Biochemist: The site on this phage tail protein mixes exposed aromatic and methionine side chains with charged and polar ones. How can a binder cover the greasy parts without stranding the polar groups? Ours is a helical minibinder of 80 residues.

Target: MGIARYEETQVYTLGFTTSAYGDTVTTKTLKFESKAEIKEVKNDLRITDKYRVYTGLINFVFNFTPYTRDMYDNQNLYSIVWRNHDWRIDSAIESNDRMKVTFLCYHNDPSTQV

Starting binder: SKEAEVMKEVEKRMGKVYLKMREEKNEDLIFHRLMDVFSDVIKEYYSSEEIKEFRKKGFSDEKFYEIAKEIYERLKKKYN

Here is the predicted structure of the unmutated complex.
């Protein structure tokens, strides 16, 4: 195993409102900043059609804190900003000693290719 | 004791982070960084098996939070 890759991330909470006409308005508020270990997702996670539509897929590993615990419990209310993409949480796994939490995250930023 | 060494290192590293962040107004940003340091030191001193034993003995997440909050309050007093 090589040296673990750690990079700064910003974690935002998401607010959702619905206009009278049914439009969803999303706001985001910086909640905390943290180093996260960046792990590439292996190809075998691309078996389902769900993952085929995403332009990026990354595992972010954080220390388990009150803040990442809240992320684990409320995955749909958070996004992780890293490398100018808003990463959304698909799923999360706690380590056996509950000292780390891993978020499988995706983004759907439009490709510049057609 | 090992626990005393751990807590000395925790407070030392939290102190360094706190000093770098003295001008930060968002306490959540500060406290998360302190909790992050706490977790790092615990993982450096204890194995996963030792940590699981702590949790079996009733060391809750809330106990870890309480310890960190006590240190944070002491740091605020010391440097302000």
């Amino acid at each position: 195993m090589g040296i673990a890759r750690y990079e700064e991330t910003q974690v935002y909470t998401l607010g959702f409102t619905t206009s009278a006409y049914g439009d969803t308005v999303t706001t985001k508020t910086l909640k905390f900043e943290s180093k996260a270990e960046i792990k590439e997702v292996k190809n075998d996670l691309r078996i389902t059609d769900k993952y085929r539509v995403y332009t990026g897929l990354i595992n972010f590993v954080f220390n388990f804190t009150p803040y990442t615990r809240d992320m684990y419990d409320n995955q749909n209310l958070y996004s992780i900003v890293w490398r100018n993409h808003d990463w959304r949480i698909d799923s999360a796994i706690e380590s056996n000693d509950r000292m780390k939490v891993t978020f499988l995250c995706y983004h759907n930023d439009p490709s510049t290719q057609v | 004791s090992k626990e005393a060494e751990v807590m000395k290192e925790v407070e030392k590293r939290m102190g360094k982070v706190y000093l770098k962040m003295r001008e930060e107004k968002n306490e959540d940003l500060i406290f998360h960084r302190l909790m992050d340091v706490f977790s790092d030191v615990i993982k450096e001193y204890y194995s996963s098996e030792e940590i699981k034993e702590f949790r079996k003995k009733g060391f809750s997440d809330e106990k870890f939070y309480e310890i960190a909050k006590e240190i944070y309050e002491r740091l605020k007093k010391k440097y302000n």

Structural biologist: Bear in mind that every structure and outcome here is computed, not measured. Each mutant is compared with the parent, the best design so far.

Biochemist: What about alanine in place of the binder's His32, with glutamate in place of Lys52?

Structural biologist: Predicted affinity is far lower. In the parent, His32 hydrogen-bonds to the target's Thr65 and touches its Phe32, Ser34 and Tyr67, while Lys52 lies against target Asn96 and Asp97. Glutamate might repel Asp97, but the mutant cannot be placed reliably, so the cause is uncertain.

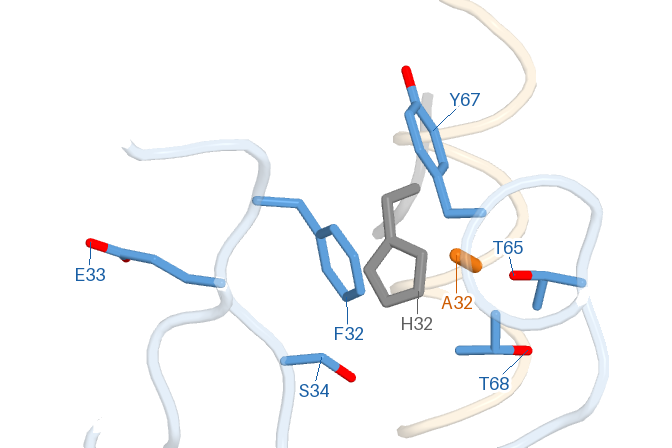
Alanine in place of His32 near target Phe32, Thr65 and Tyr67, with old side chains gray, new ones orange and target residues blue. Here and below, any dashes link polar atoms that lie close in one sampled model; the text counts only contacts that most of the models share.

Biochemist: Lysine in place of Arg55 on the third helix, and asparagine in place of Asp61 on the fourth?

Structural biologist: These are predicted to weaken binding greatly. Arg55 hydrogen-bonds to the target backbone at Asp97 and Arg98, whereas lysine just sets a positive charge near Arg98. Asparagine bonds to that arginine's backbone but gives up salt bridges to target Arg69 and Arg98.

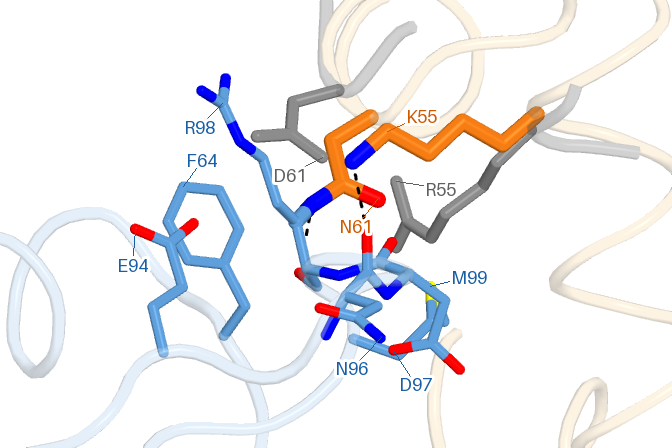
Asparagine in place of Asp61 and lysine in place of Arg55 near target Asp97 and Arg98, with the old binder laid onto the new pose.

Biochemist: Leucine in place of Ile42, and glutamine in place of Ser48?

Structural biologist: Predicted binding is reduced. Leucine keeps isoleucine's contact with target Met99, but glutamine loses serine's hydrogen bond to target Asp97, perhaps because it is too long.

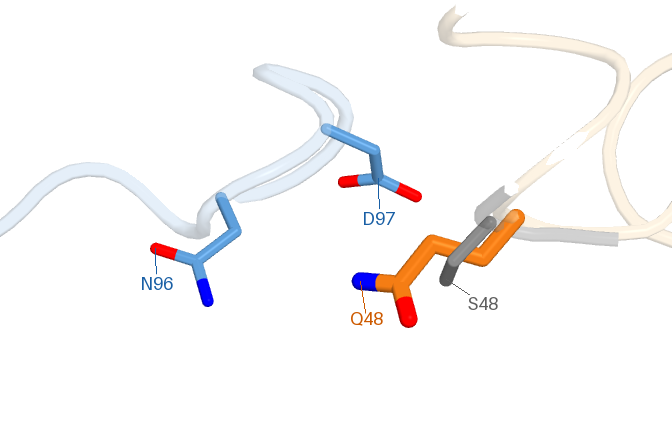
Glutamine in place of Ser48, with target Asn96 and Asp97.

Biochemist: On the second helix, tyrosine in place of Asp36 and methionine in place of Ser39?

Structural biologist: Predicted affinity falls sharply, and no dependable complex emerges. Asp36 hydrogen-bonds to the target's Ser34 and Asn63, and Ser39 rests against Asn63. A bulky ring may disrupt that polar network.

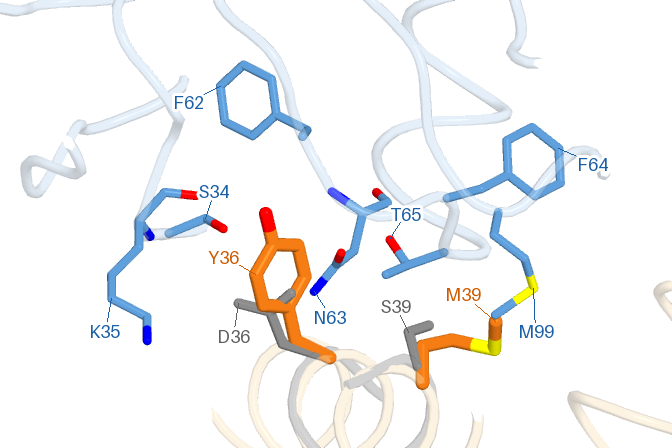
Tyrosine in place of Asp36 and methionine in place of Ser39 near target Ser34 and Asn63, laid onto the parent's pose.

Biochemist: Histidine in place of Ser39, with leucine in place of Asp61?

Structural biologist: This pair is predicted to strengthen binding, and becomes the parent. Histidine reaches beyond target Asn63 to Phe64, Thr65 and Met99, and hydrogen-bonds to the Phe64 backbone. Leucine trades the salt bridges for nonpolar contact with the same phenylalanine. Covering it may be worth more than those charge pairs.

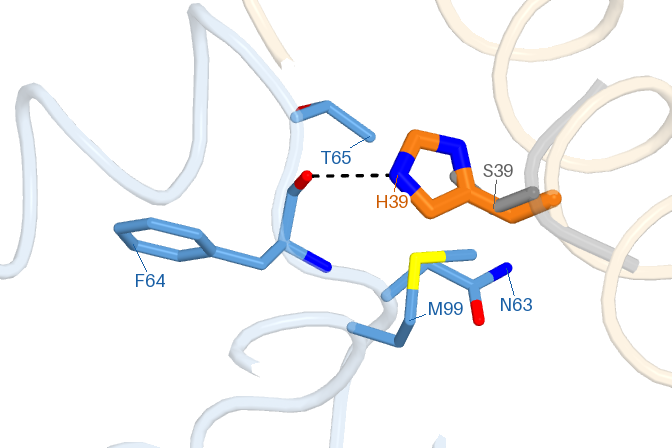
Histidine in place of Ser39, with target Asn63, Phe64, Thr65 and Met99.

Biochemist: Glutamate in place of Asp28, and phenylalanine in place of Tyr65?

Structural biologist: Predicted binding is essentially unchanged, so the parent stays. Glutamate keeps the salt bridge to target Lys31 but loses the hydrogen bond to Tyr67. Phenylalanine extends from target Pro66 to Phe64, Thr65 and Arg69, while the binder's His39 loses some contact. Gains and losses may cancel.

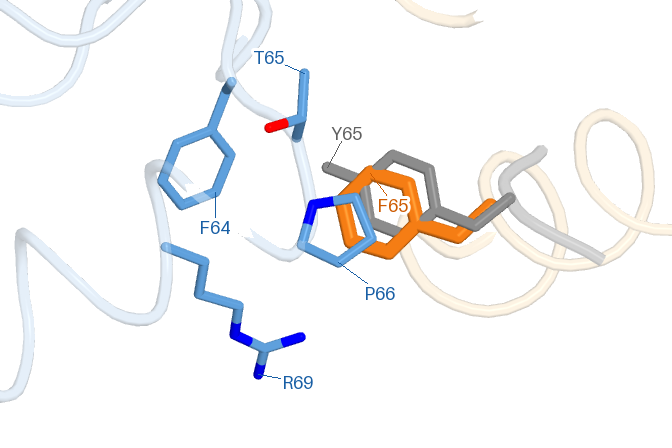
Phenylalanine in place of Tyr65, with target Phe64, Thr65, Pro66 and Arg69.

Biochemist: Methionine in place of Arg33, and tyrosine in place of His39?

Structural biologist: Predicted affinity is lower. Methionine only grazes the target and cannot reproduce arginine's salt bridges to its Glu8 and Glu33. Tyrosine drops histidine's backbone hydrogen bond and its contact with target Thr65.

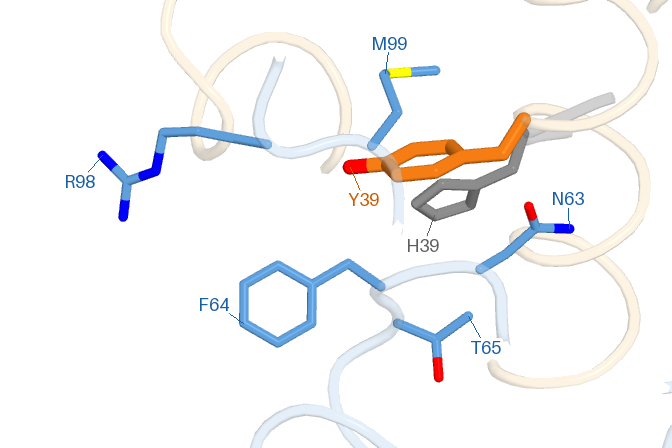
Tyrosine in place of His39, with target Asn63, Phe64, Thr65 and Met99.

Biochemist: Tryptophan in place of His32, and tyrosine in place of Arg33?

Structural biologist: Predicted binding is greatly reduced, with no trustworthy arrangement to inspect. Adjacent large rings could crowd the target's strand, and tyrosine has no charge to offer its glutamates.

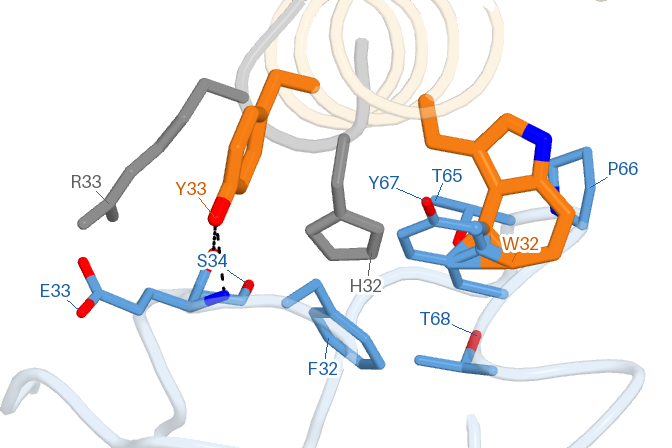
Tryptophan in place of His32 and tyrosine in place of Arg33, near target Phe32, Glu33 and Tyr67.

Biochemist: Methionine in place of Phe31, and isoleucine in place of Glu62?

Structural biologist: They are predicted to weaken binding severely, and again the placement is uncertain. The parent's Phe31 leans on target Tyr67, and Glu62 pairs with target Arg69. Losing either the ring or the charge could be responsible.

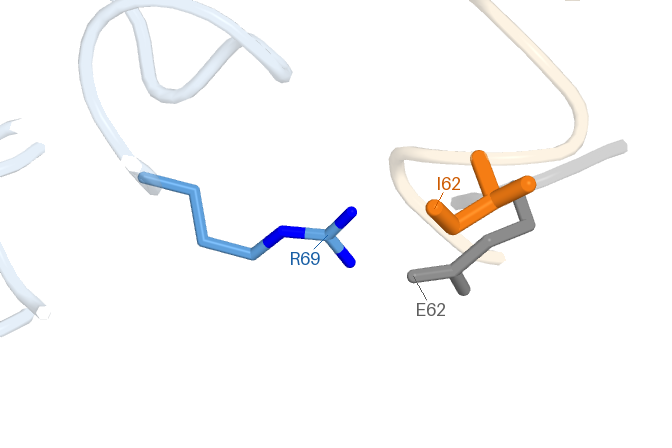
Isoleucine in place of Glu62, with target Arg69.

Biochemist: Leucine in place of Lys43, and alanine in place of Ser48?

Structural biologist: Predicted affinity is much lower. Leucine still touches target Met99, but lysine's salt bridge and serine's hydrogen bond to target Asp97 both vanish. The binder's Ile51 and Lys52 also lose touch with that aspartate, which seems to need polar partners.

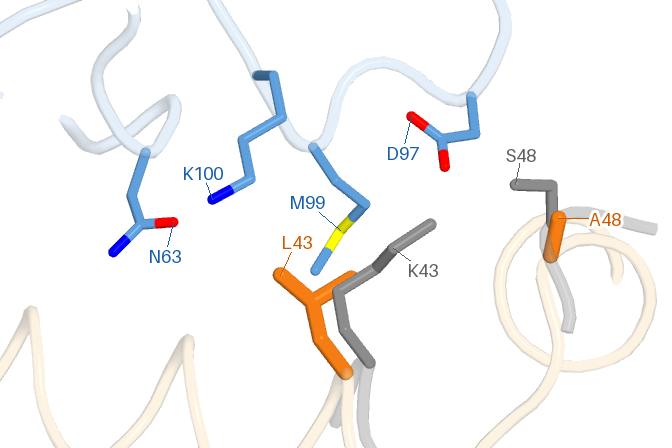
Leucine in place of Lys43 and alanine in place of Ser48, with target Asp97 and Met99.

Biochemist: Glutamine in place of both Glu27 and Leu61?

Structural biologist: Predicted binding is reduced. Neither side chain at 27 holds a lasting contact. At 61, glutamine hydrogen-bonds to target Arg69 and the Phe64 backbone, but leucine's nonpolar contact with Phe64 goes, and the new bonds apparently fail to compensate.

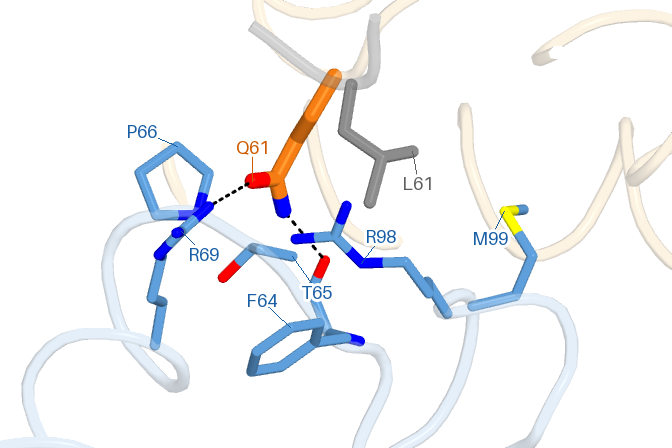
Glutamine in place of Leu61, with target Phe64 and Arg69.

Biochemist: Valine in place of His39, and isoleucine in place of Lys52?

Structural biologist: Predicted affinity rises, making this the parent. Valine keeps only target Asn63 and Met99 as neighbors, and isoleucine meets Asn96 and Asp97 as lysine does. The binder's His32 gains a hydrogen bond to target Ser34, and Asp36 regains a backbone bond to Asn63. The helix may sit better, though neither replacement is isolated.

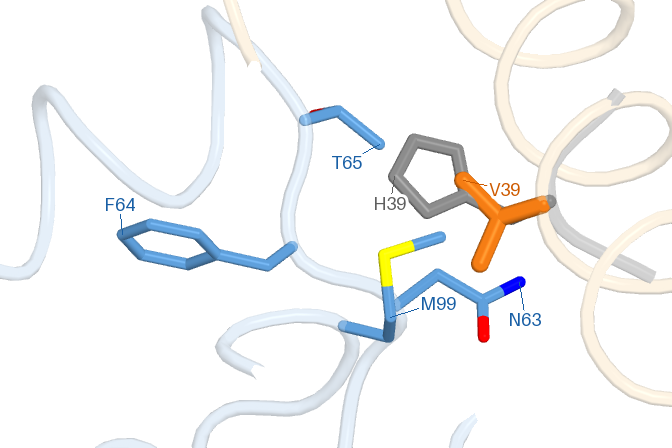
Valine in place of His39, with target Asn63 and Met99.

Biochemist: Alanine in place of His32, now with phenylalanine in place of Tyr65?

Structural biologist: Predicted binding is improved, and both carry forward. Alanine gives up hydrogen bonds to target Ser34 and Thr65 but still touches its Phe32 and Tyr67. Phenylalanine loses a bond to the target's Phe64 backbone, yet nestles against Phe64, Thr65, Pro66 and Arg69. Neither replacement brings a gain in its earlier pairing, so context evidently matters.

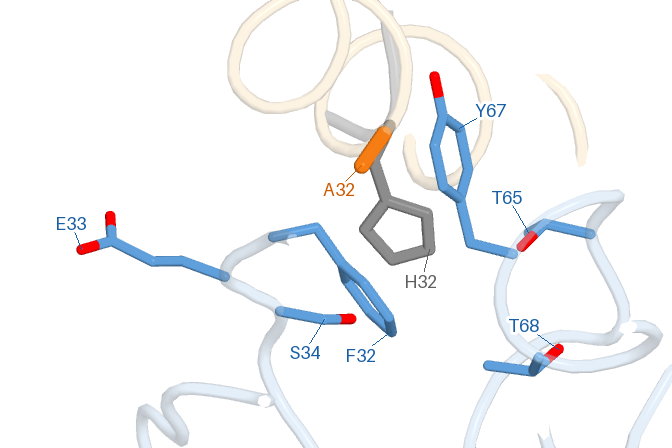
Alanine in place of His32, with target Phe32, Ser34, Thr65 and Tyr67.

Biochemist: Phenylalanine in place of Ala32, and asparagine in place of Phe65?

Structural biologist: Predicted affinity drops steeply. The ring at 32 finds no partners beyond alanine's, while asparagine retains only target Pro66. The binder's Asp28 also loses target Lys31 and Tyr67, perhaps displaced by the added bulk.

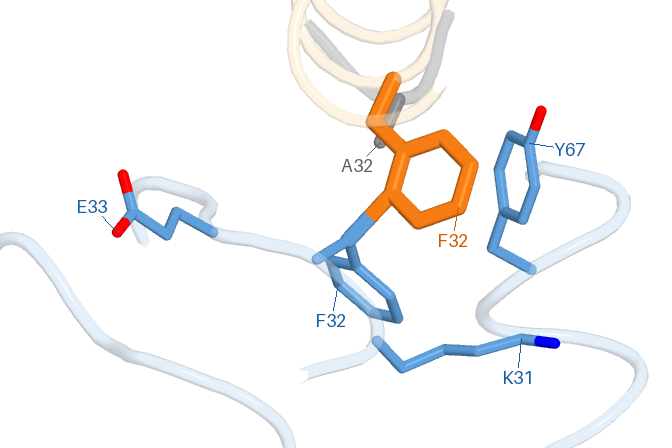
Phenylalanine in place of Ala32, with target Lys31, Phe32 and Tyr67.

Biochemist: Tryptophan in place of Ala32, and glutamate in place of Asp40?

Structural biologist: This mutant is predicted to weaken binding greatly. Glutamate preserves the hydrogen bond to target Asn63. Tryptophan touches more of the target and bonds to its Glu33 backbone, but the binder's Arg33 loses its salt bridge to Glu33, and Leu29 leaves target Leu30. The ring seems to gain at its neighbors' expense.

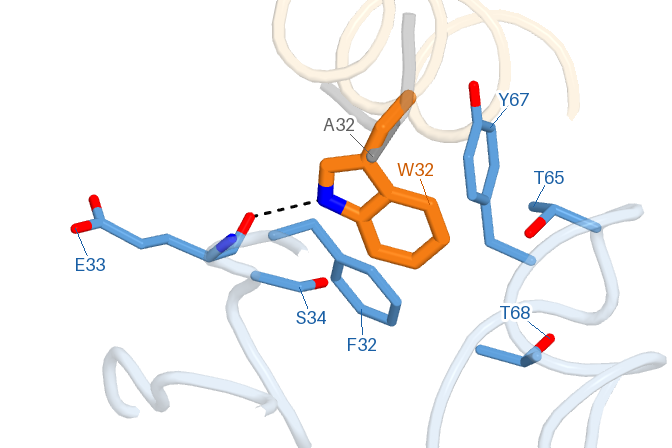
Tryptophan in place of Ala32, with target Phe32, Glu33, Ser34 and Tyr67.

Biochemist: Lysine in place of Leu29, and valine in place of Ile51?

Structural biologist: Predicted affinity is about the same, so neither is kept. Lysine trades contact with target Phe32 for a salt bridge to Glu33, and valine keeps isoleucine's contacts with target Asp97 and Met99. The binder's Lys43 switches from Asp97 to Asn63.

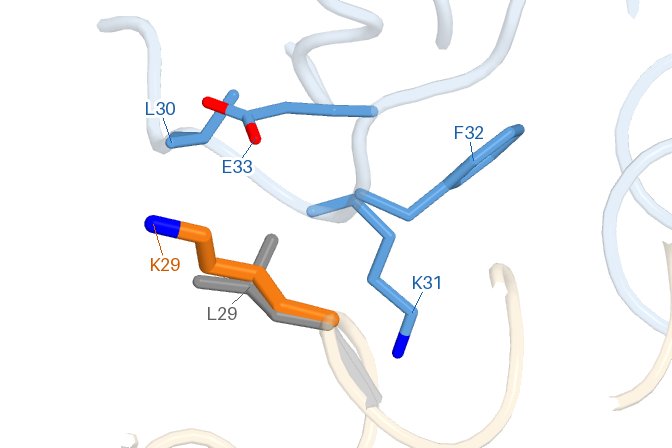
Lysine in place of Leu29, with target Leu30, Phe32 and Glu33.

Biochemist: Which design comes out best, and what does this target want?

Structural biologist: The parent carrying Ala32, Val39, Ile52, Leu61 and Phe65, with a confidently modelled interface and far higher predicted affinity than the start.

Final binder: SKEAEVMKEVEKRMGKVYLKMREEKNEDLIFARLMDVFVDVIKEYYSSEEIIEFRKKGFSLEKFFEIAKEIYERLKKKYN

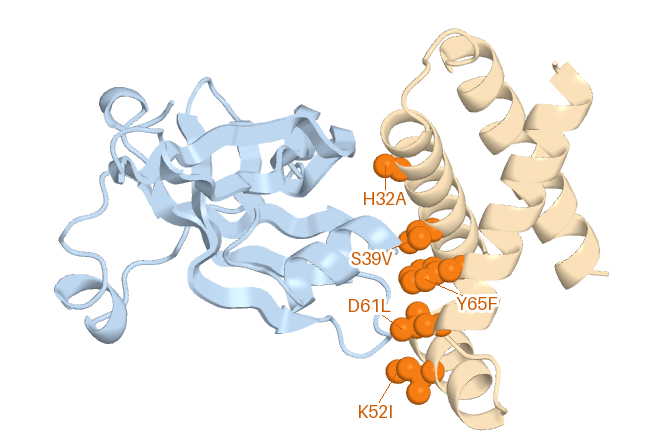
The final complex, target pale blue and binder pale orange, with side chains that differ from the start as orange spheres.

Structural biologist: The predictions favor nonpolar cover: binder Leu61 and Phe65 over the target's Phe64, Phe31 against its Tyr67, and aliphatic side chains at 42 and 51 on its Met99. Compact residues suit binder positions 32 and 39.

Around these they favor matched polar partners: binder Asp28 for target Lys31, Arg33 for Glu8 and Glu33, Asp36 and Asp40 for Asn63, Lys43 and Ser48 for Asp97, Arg55 for the Asp97 backbone, and Glu62 for Arg69. Since replacements come in pairs, individual roles remain inferences. The predictions argue against large rings at binder positions 32 and 36, neutral amides at 61 and 65, and stripping the target's Asp97 or glutamates of their partners.